Designing a minibinder against a bacterial leucine-rich repeat protein

The target was a Bacteroidota protein annotated as containing a disease resistance R13L4/SHOC-2-like leucine-rich repeat domain, and the sequence used may be just one domain of it.

Target sequence: MKILLLFLTLSFVLIAQEDHVYKDLSSALKNPQQVYHLKLRRKSLTQFPQELSYFPNLKVLDLSKNKITTIPDSLAFLSNLIKLNLSKNQIEFIPETVNQLTDLEELDLWDNFIEVLPRSLENLKNLNIIDIRGVALSYKKHTKYASMLKGVNVLMSPPCNCQER

The site lay mostly on loops, with a few strand positions, and mixed basic, acidic and aromatic side chains. The binder was a helical miniprotein of 88 residues.

Starting design: MNIERLRDVAREFRDRHGAPARRTREGRRAYGERLLAELERRGFDLSALLDVFSLDDILDVLRGLADGRPEPDFDNEDEERRFFAAIR

All structures and effects below were predicted by a structural model and, however plausible, were not checked by experiment. Each variant was made from, and compared with, the best design up to that point, called the working design. Mutations always refer to the binder.

1. Arg82→Ala shortened a helix 5 residue that had no lasting contact with the target. Predicted affinity rose, and this variant became the working design. The alanine made no contact either, but binder Arg28 gained a hydrogen bond to the backbone of target Asn89, and binder Asp73 switched its salt bridge from target Lys39 to Lys88. Any benefit was probably indirect.

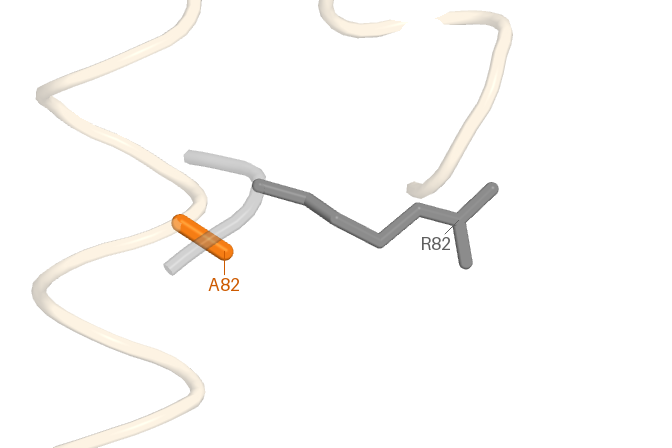
Arg82→Ala, with no target residue near enough to draw; close-ups show old side chains in gray, new ones in orange and target residues in blue. Each close-up shows one of several predicted models, with close polar atoms joined by dashes; the text follows the consensus of the predictions, so the two can differ.

2. Asp60→Phe replaced a helix 4 carboxylate that paired with target Lys65, rested against Lys88 and lay near the similarly charged Asp111. The mutation was predicted to weaken binding and was dropped. The ring lay against target Lys65, Lys88 and Trp110, but both binder Asp60's and Asp57's salt bridges to Lys65 were gone. Nonpolar contact apparently could not replace charge pairing here.

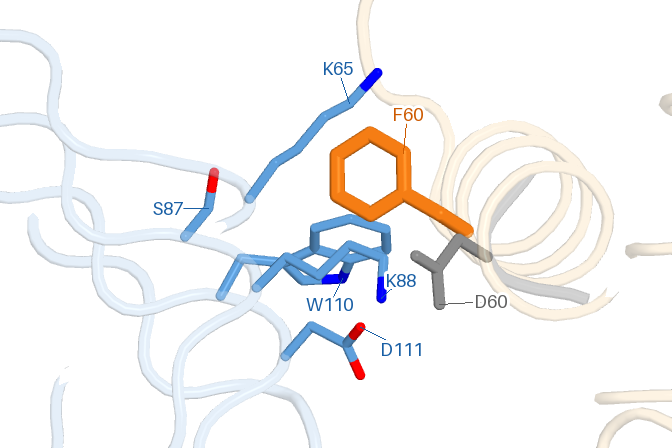
Asp60→Phe with target Lys65, Lys88, Trp110 and Asp111.

3. Asp60→Leu + Arg63→Met altered the same aspartate and a helix 4 arginine that formed a salt bridge with target Asp111. The result was a large predicted loss, so neither was kept. Leucine met target Lys88 and Trp110, while methionine only grazed Trp110. Losing the charge pairs with target Lys65 and Asp111 was the likely cost, though the two shares could not be separated.

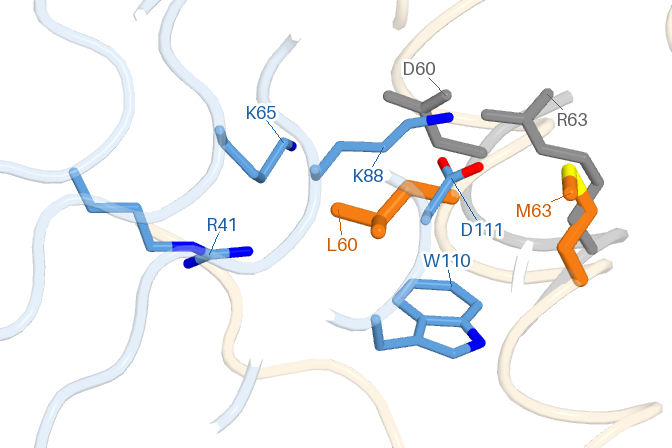
Asp60→Leu + Arg63→Met with target Lys65, Lys88, Trp110 and Asp111.

4. Arg23→His changed a loop residue that lay across target Phe113 and Val135 and paired with Glu115, close to the positive Arg165. By the model, the variant was less likely to bind, and it was set aside. Histidine kept the nonpolar contacts and hydrogen-bonded to target Arg165, but this seemingly did not repay the lost salt bridge to Glu115.

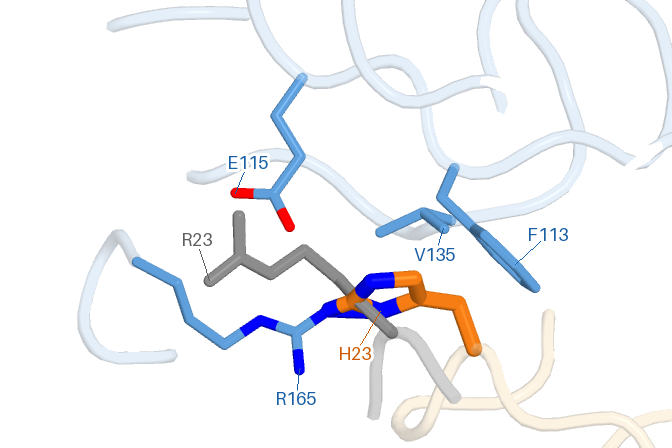
Arg23→His with target Phe113, Glu115, Val135 and Arg165.

5. Gly64→Phe added a ring where helix 4 just brushed target Trp110. Predicted affinity fell sharply, and glycine stayed. The model could not place the binder with confidence, so no new contacts could be read. Most likely there was no room for a large side chain between the helix and the tryptophan.

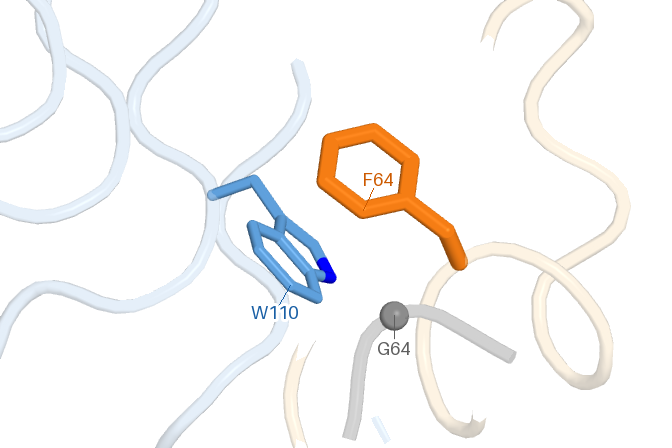
Gly64→Phe beside target Trp110.

6. Pro20→Asp + Asp75→Glu changed a helix 1 proline, whose backbone hydrogen-bonded to that of target Ala136, and a loop aspartate paired with target Arg41 and Arg42. Together they were predicted to strengthen binding, and both entered the working design. Asp20 only grazed target Cys162, and Glu75 paired with Arg41. Binder Arg69 gained contact with target Arg133, and binder Pro72 a backbone hydrogen bond to target Arg41. With contacts both gained and lost, neither the cause nor the responsible mutation was clear.

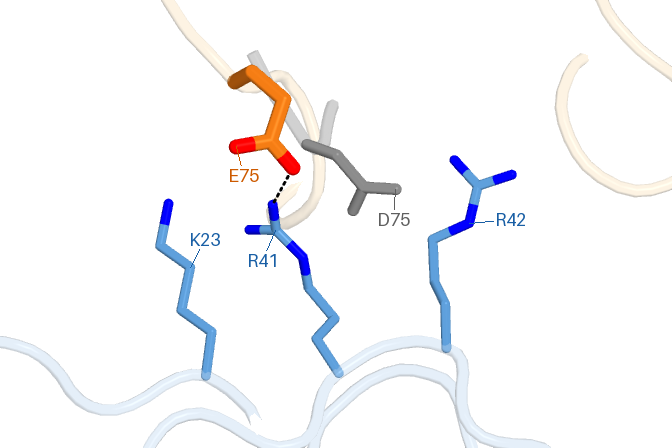
Asp75→Glu with target Lys23, Arg41 and Arg42.

7. Arg63→Phe + Asp73→Pro replaced the partner of target Asp111 and a loop aspartate that paired with target Lys65 and hydrogen-bonded through its backbone to Arg41. The pair was predicted to diminish binding greatly and was discarded. No reliable bound arrangement emerged. Two charged partners had gone, and proline may also have distorted the loop, but this variant could not show which mattered more.

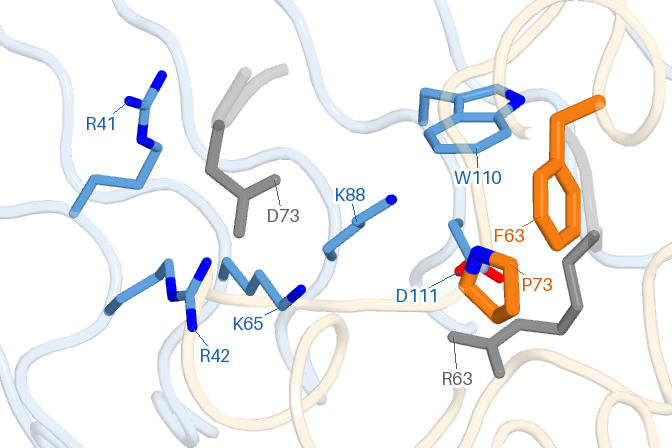
Arg63→Phe + Asp73→Pro laid onto the earlier design's pose, with target Arg41, Lys65, Trp110 and Asp111.

8. Glu71→Ser removed a loop carboxylate that formed a salt bridge with target Lys88. Predicted affinity was essentially unchanged, and the working design kept glutamate. Serine made no persistent contact, suggesting that this salt bridge contributed little.

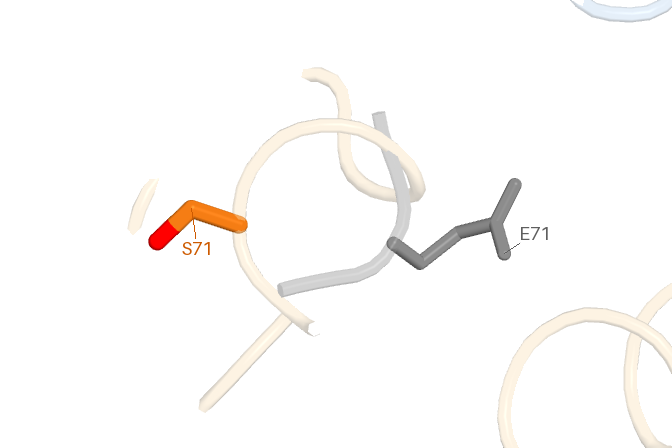
Glu71→Ser, with the old binder laid onto the new pose and no target residue near enough to draw.

9. Val61→Phe + Asp67→Glu enlarged two helix 4 residues. Val61 skimmed target Lys88, while Asp67 hydrogen-bonded to target Trp110 and, through its backbone, to Arg133. The model predicted a loss, and both mutations were rejected. Phe61 found no partner, and Glu67 kept the backbone bond but reached target Ser157 instead of Trp110. The shorter acid may have suited the tryptophan better, although the phenylalanine could also have been responsible.

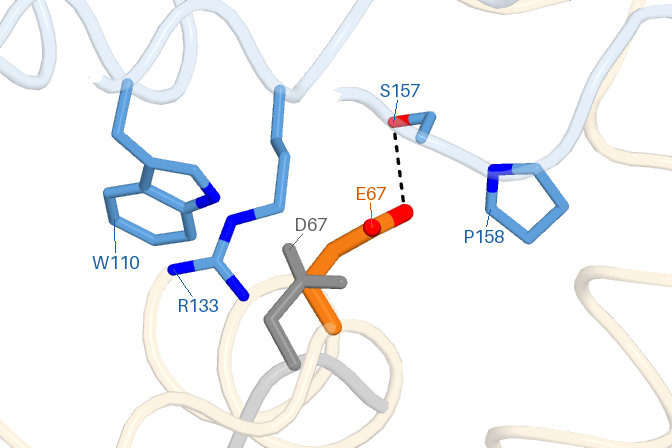
Asp67→Glu with target Trp110, Arg133, Ser157 and Pro158.

10. Ala19→Phe enlarged a helix 1 residue in light contact with target Ala136 and Cys160. The variant was about as likely to bind, by the model, and was not adopted. The ring settled against both residues, but binder Asp60 and Arg69 lost close contact with target Lys65 and Arg133, respectively, perhaps cancelling any benefit.

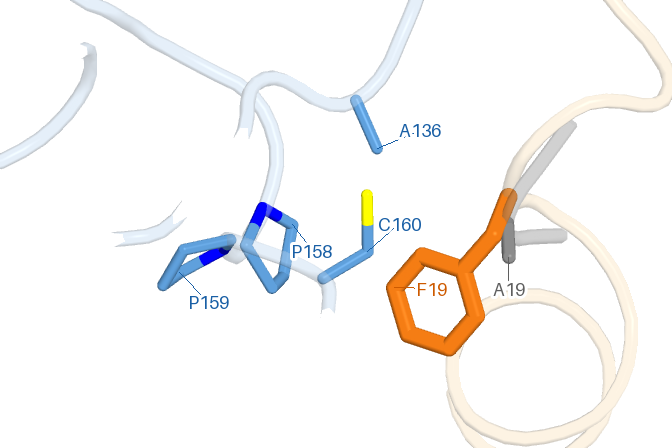
Ala19→Phe with target Ala136, Pro158, Pro159 and Cys160.

11. Asp15→Leu removed a charge from a helix 1 position with no regular target contact. This was predicted to boost binding, and the variant became the working design. Leucine did not engage the target either. Binder Arg28 and Arg63 now pressed against target Asp111, while some contacts with target Lys65 and Arg133 faded. Leucine favors helices more than aspartate does and may have steadied helix 1, but the contacts did not establish that.

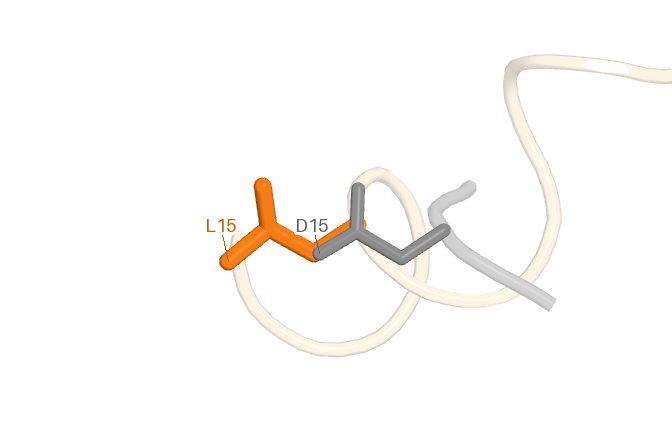
Asp15→Leu, with no target residue near enough to draw.

12. Ala19→Ile put a branched side chain where alanine lightly met target Ala136 and Cys160. Predicted affinity fell, so alanine remained. Isoleucine contacted only Cys160. Since the larger phenylalanine had been tolerated, size alone was an unlikely cause; branching next to the backbone may have suited this helix position poorly.

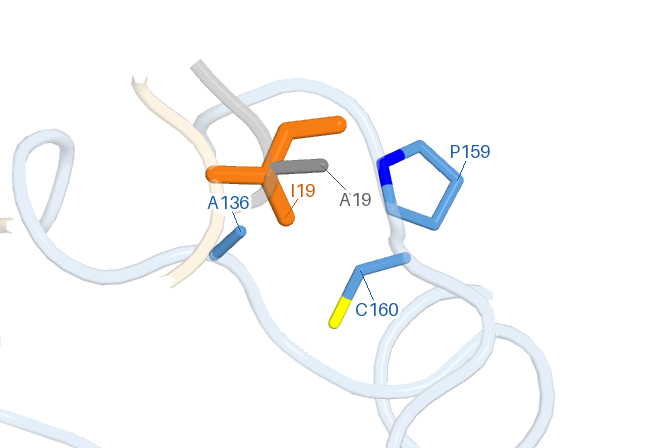
Ala19→Ile with target Ala136, Pro159 and Cys160.

13. Arg63→Phe, this time alone, replaced the arginine that lay against target Asp111 and paired with it. Binding was predicted to weaken greatly, and the mutation was dropped. The ring met target Trp110, but the salt bridge vanished, as did binder Arg28's hydrogen bonds to the backbone of target Asn89 and Asp111. Arg63 thus seemed to support a wider polar network, and this mutation could account for much of the predicted loss in variant 7.

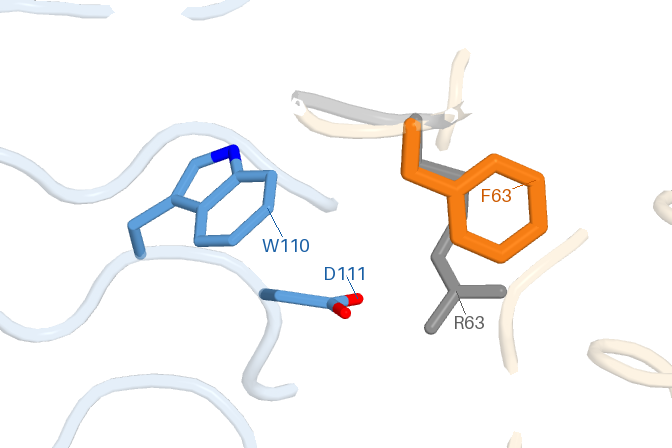
Arg63→Phe with target Trp110 and Asp111.

14. Glu79→Gln neutralized a helix 5 residue paired with target Arg42. There was no clear predicted gain or loss, and glutamate was retained. Glutamine had no lasting partner. The salt bridge appeared dispensable, perhaps because binder Glu75 could also pair with that arginine.

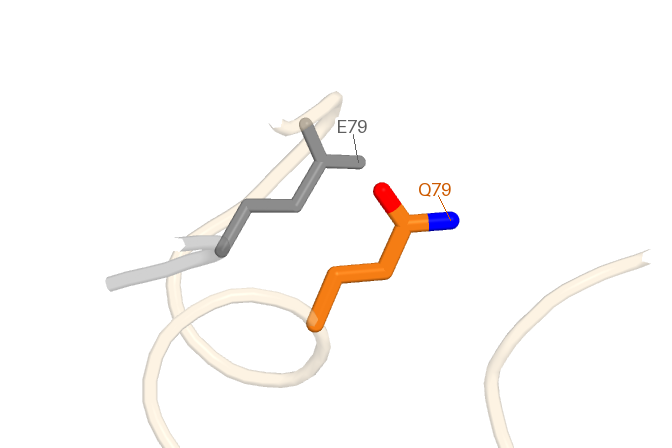
Glu79→Gln, with the old binder laid onto the new pose and no target residue near enough to draw.

15. Arg25→Lys + Glu75→Arg changed a helix 2 residue lying against target Gln90 and Phe113, and the loop glutamate now paired with target Lys39, Arg41 and Arg42. The variant was far less likely to bind, by the model, and was discarded. Lys25 lost hold of the target, while Arg75 sat against the equally positive target Arg42. Reversing a charge at this basic patch was a plausible cause, but the lysine's part was not isolated.

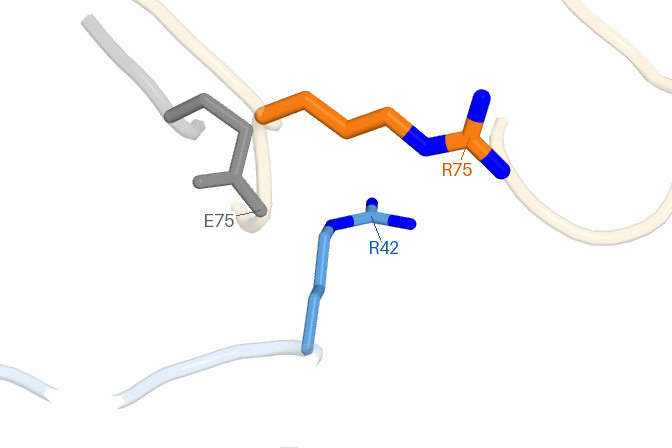
Glu75→Arg beside target Arg42, with the old binder laid onto the new pose.

16. Ala21→Ser added a hydroxyl to a loop position with no sustained target contact. Predicted affinity held level, and the working design stayed as it was. Serine found no partner either, consistent with a position that contributed little to the interface.

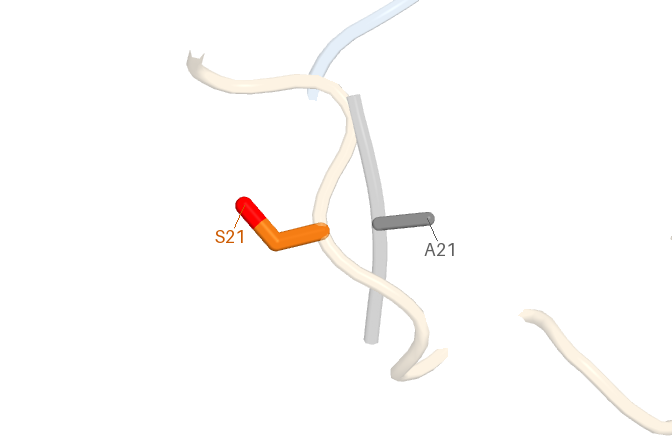
Ala21→Ser, with no target residue near enough to draw.

17. Arg63→Glu reversed the charge facing target Asp111. The mutation was predicted to diminish binding and was not kept. Glutamate lay against target Trp110 and, like methionine and phenylalanine, could not supply the salt bridge. Binder Arg28 formed one with target Asp111 instead, which may explain why the predicted loss was smaller than with phenylalanine.

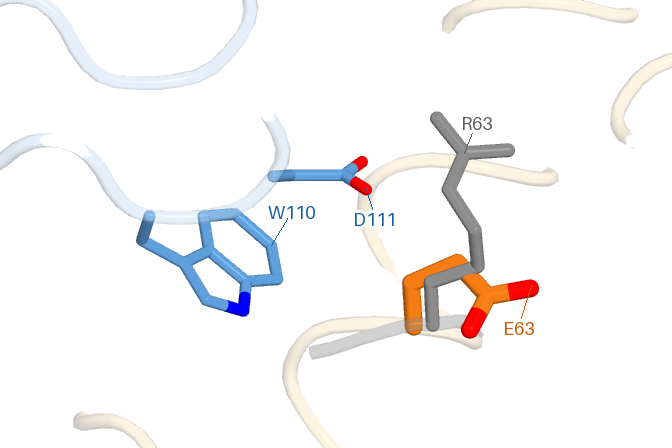
Arg63→Glu with target Trp110 and Asp111.

18. Arg22→Tyr replaced a loop arginine that also paired with target Asp111 and rested against Gly134. Predicted affinity dropped steeply, and arginine stayed. Tyrosine touched target Gly134 and Val135, but the salt bridge was lost and binder Arg63 sat less snugly against target Asp111. Again, a ring appeared to be a poor substitute for positive charge near this aspartate.

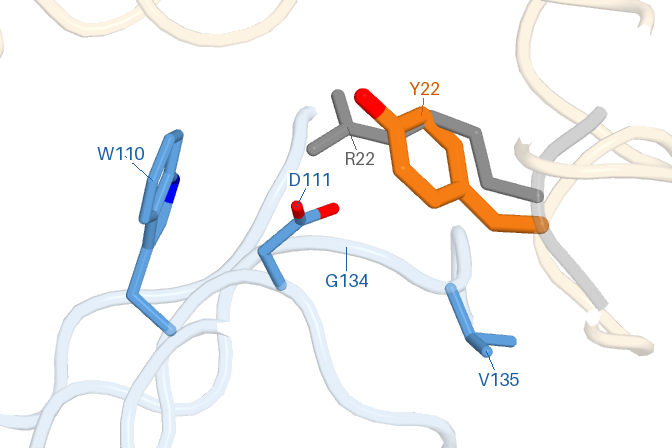
Arg22→Tyr with target Trp110, Asp111, Gly134 and Val135.

The best design overall was variant 11, carrying Asp15→Leu + Pro20→Asp + Asp75→Glu + Arg82→Ala. Its predicted binding was far better than that of the starting design, and its interface was modelled with confidence.

Final design: MNIERLRDVAREFRLRHGADARRTREGRRAYGERLLAELERRGFDLSALLDVFSLDDILDVLRGLADGRPEPDFENEDEERAFFAAIR

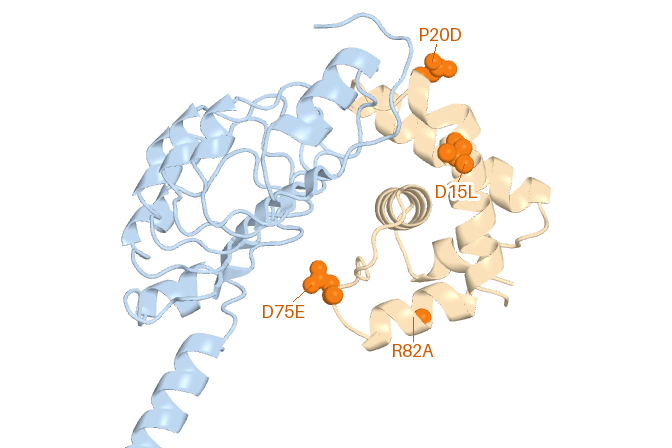
The final complex, with the target in pale blue, the binder in pale orange and side chains that differ from the start as orange spheres.

The predictions favored, above all, arginines around target Asp111: binder Arg22 and Arg63 for salt bridges, with Arg28 bonding to the nearby target backbone. They also favored arginine at binder position 23, facing target Glu115, and aspartate at 60, facing target Lys65 and Lys88. Less certainly, since these were tested only in pairs, they favored an acid at binder position 75 for target Lys39, Arg41 and Arg42, and aspartate at 67 for target Trp110. Binder Arg69 paired with target Asp108 and Asp131 but was never varied.

The charges at binder positions 71 and 79 seemed individually optional, whereas leucine at 15 and alanine at 82 gave predicted gains without direct contact. The model argued against bulk at binder position 64, isoleucine at 19, and trading the central salt bridges for hydrophobic contact, even beside target Trp110.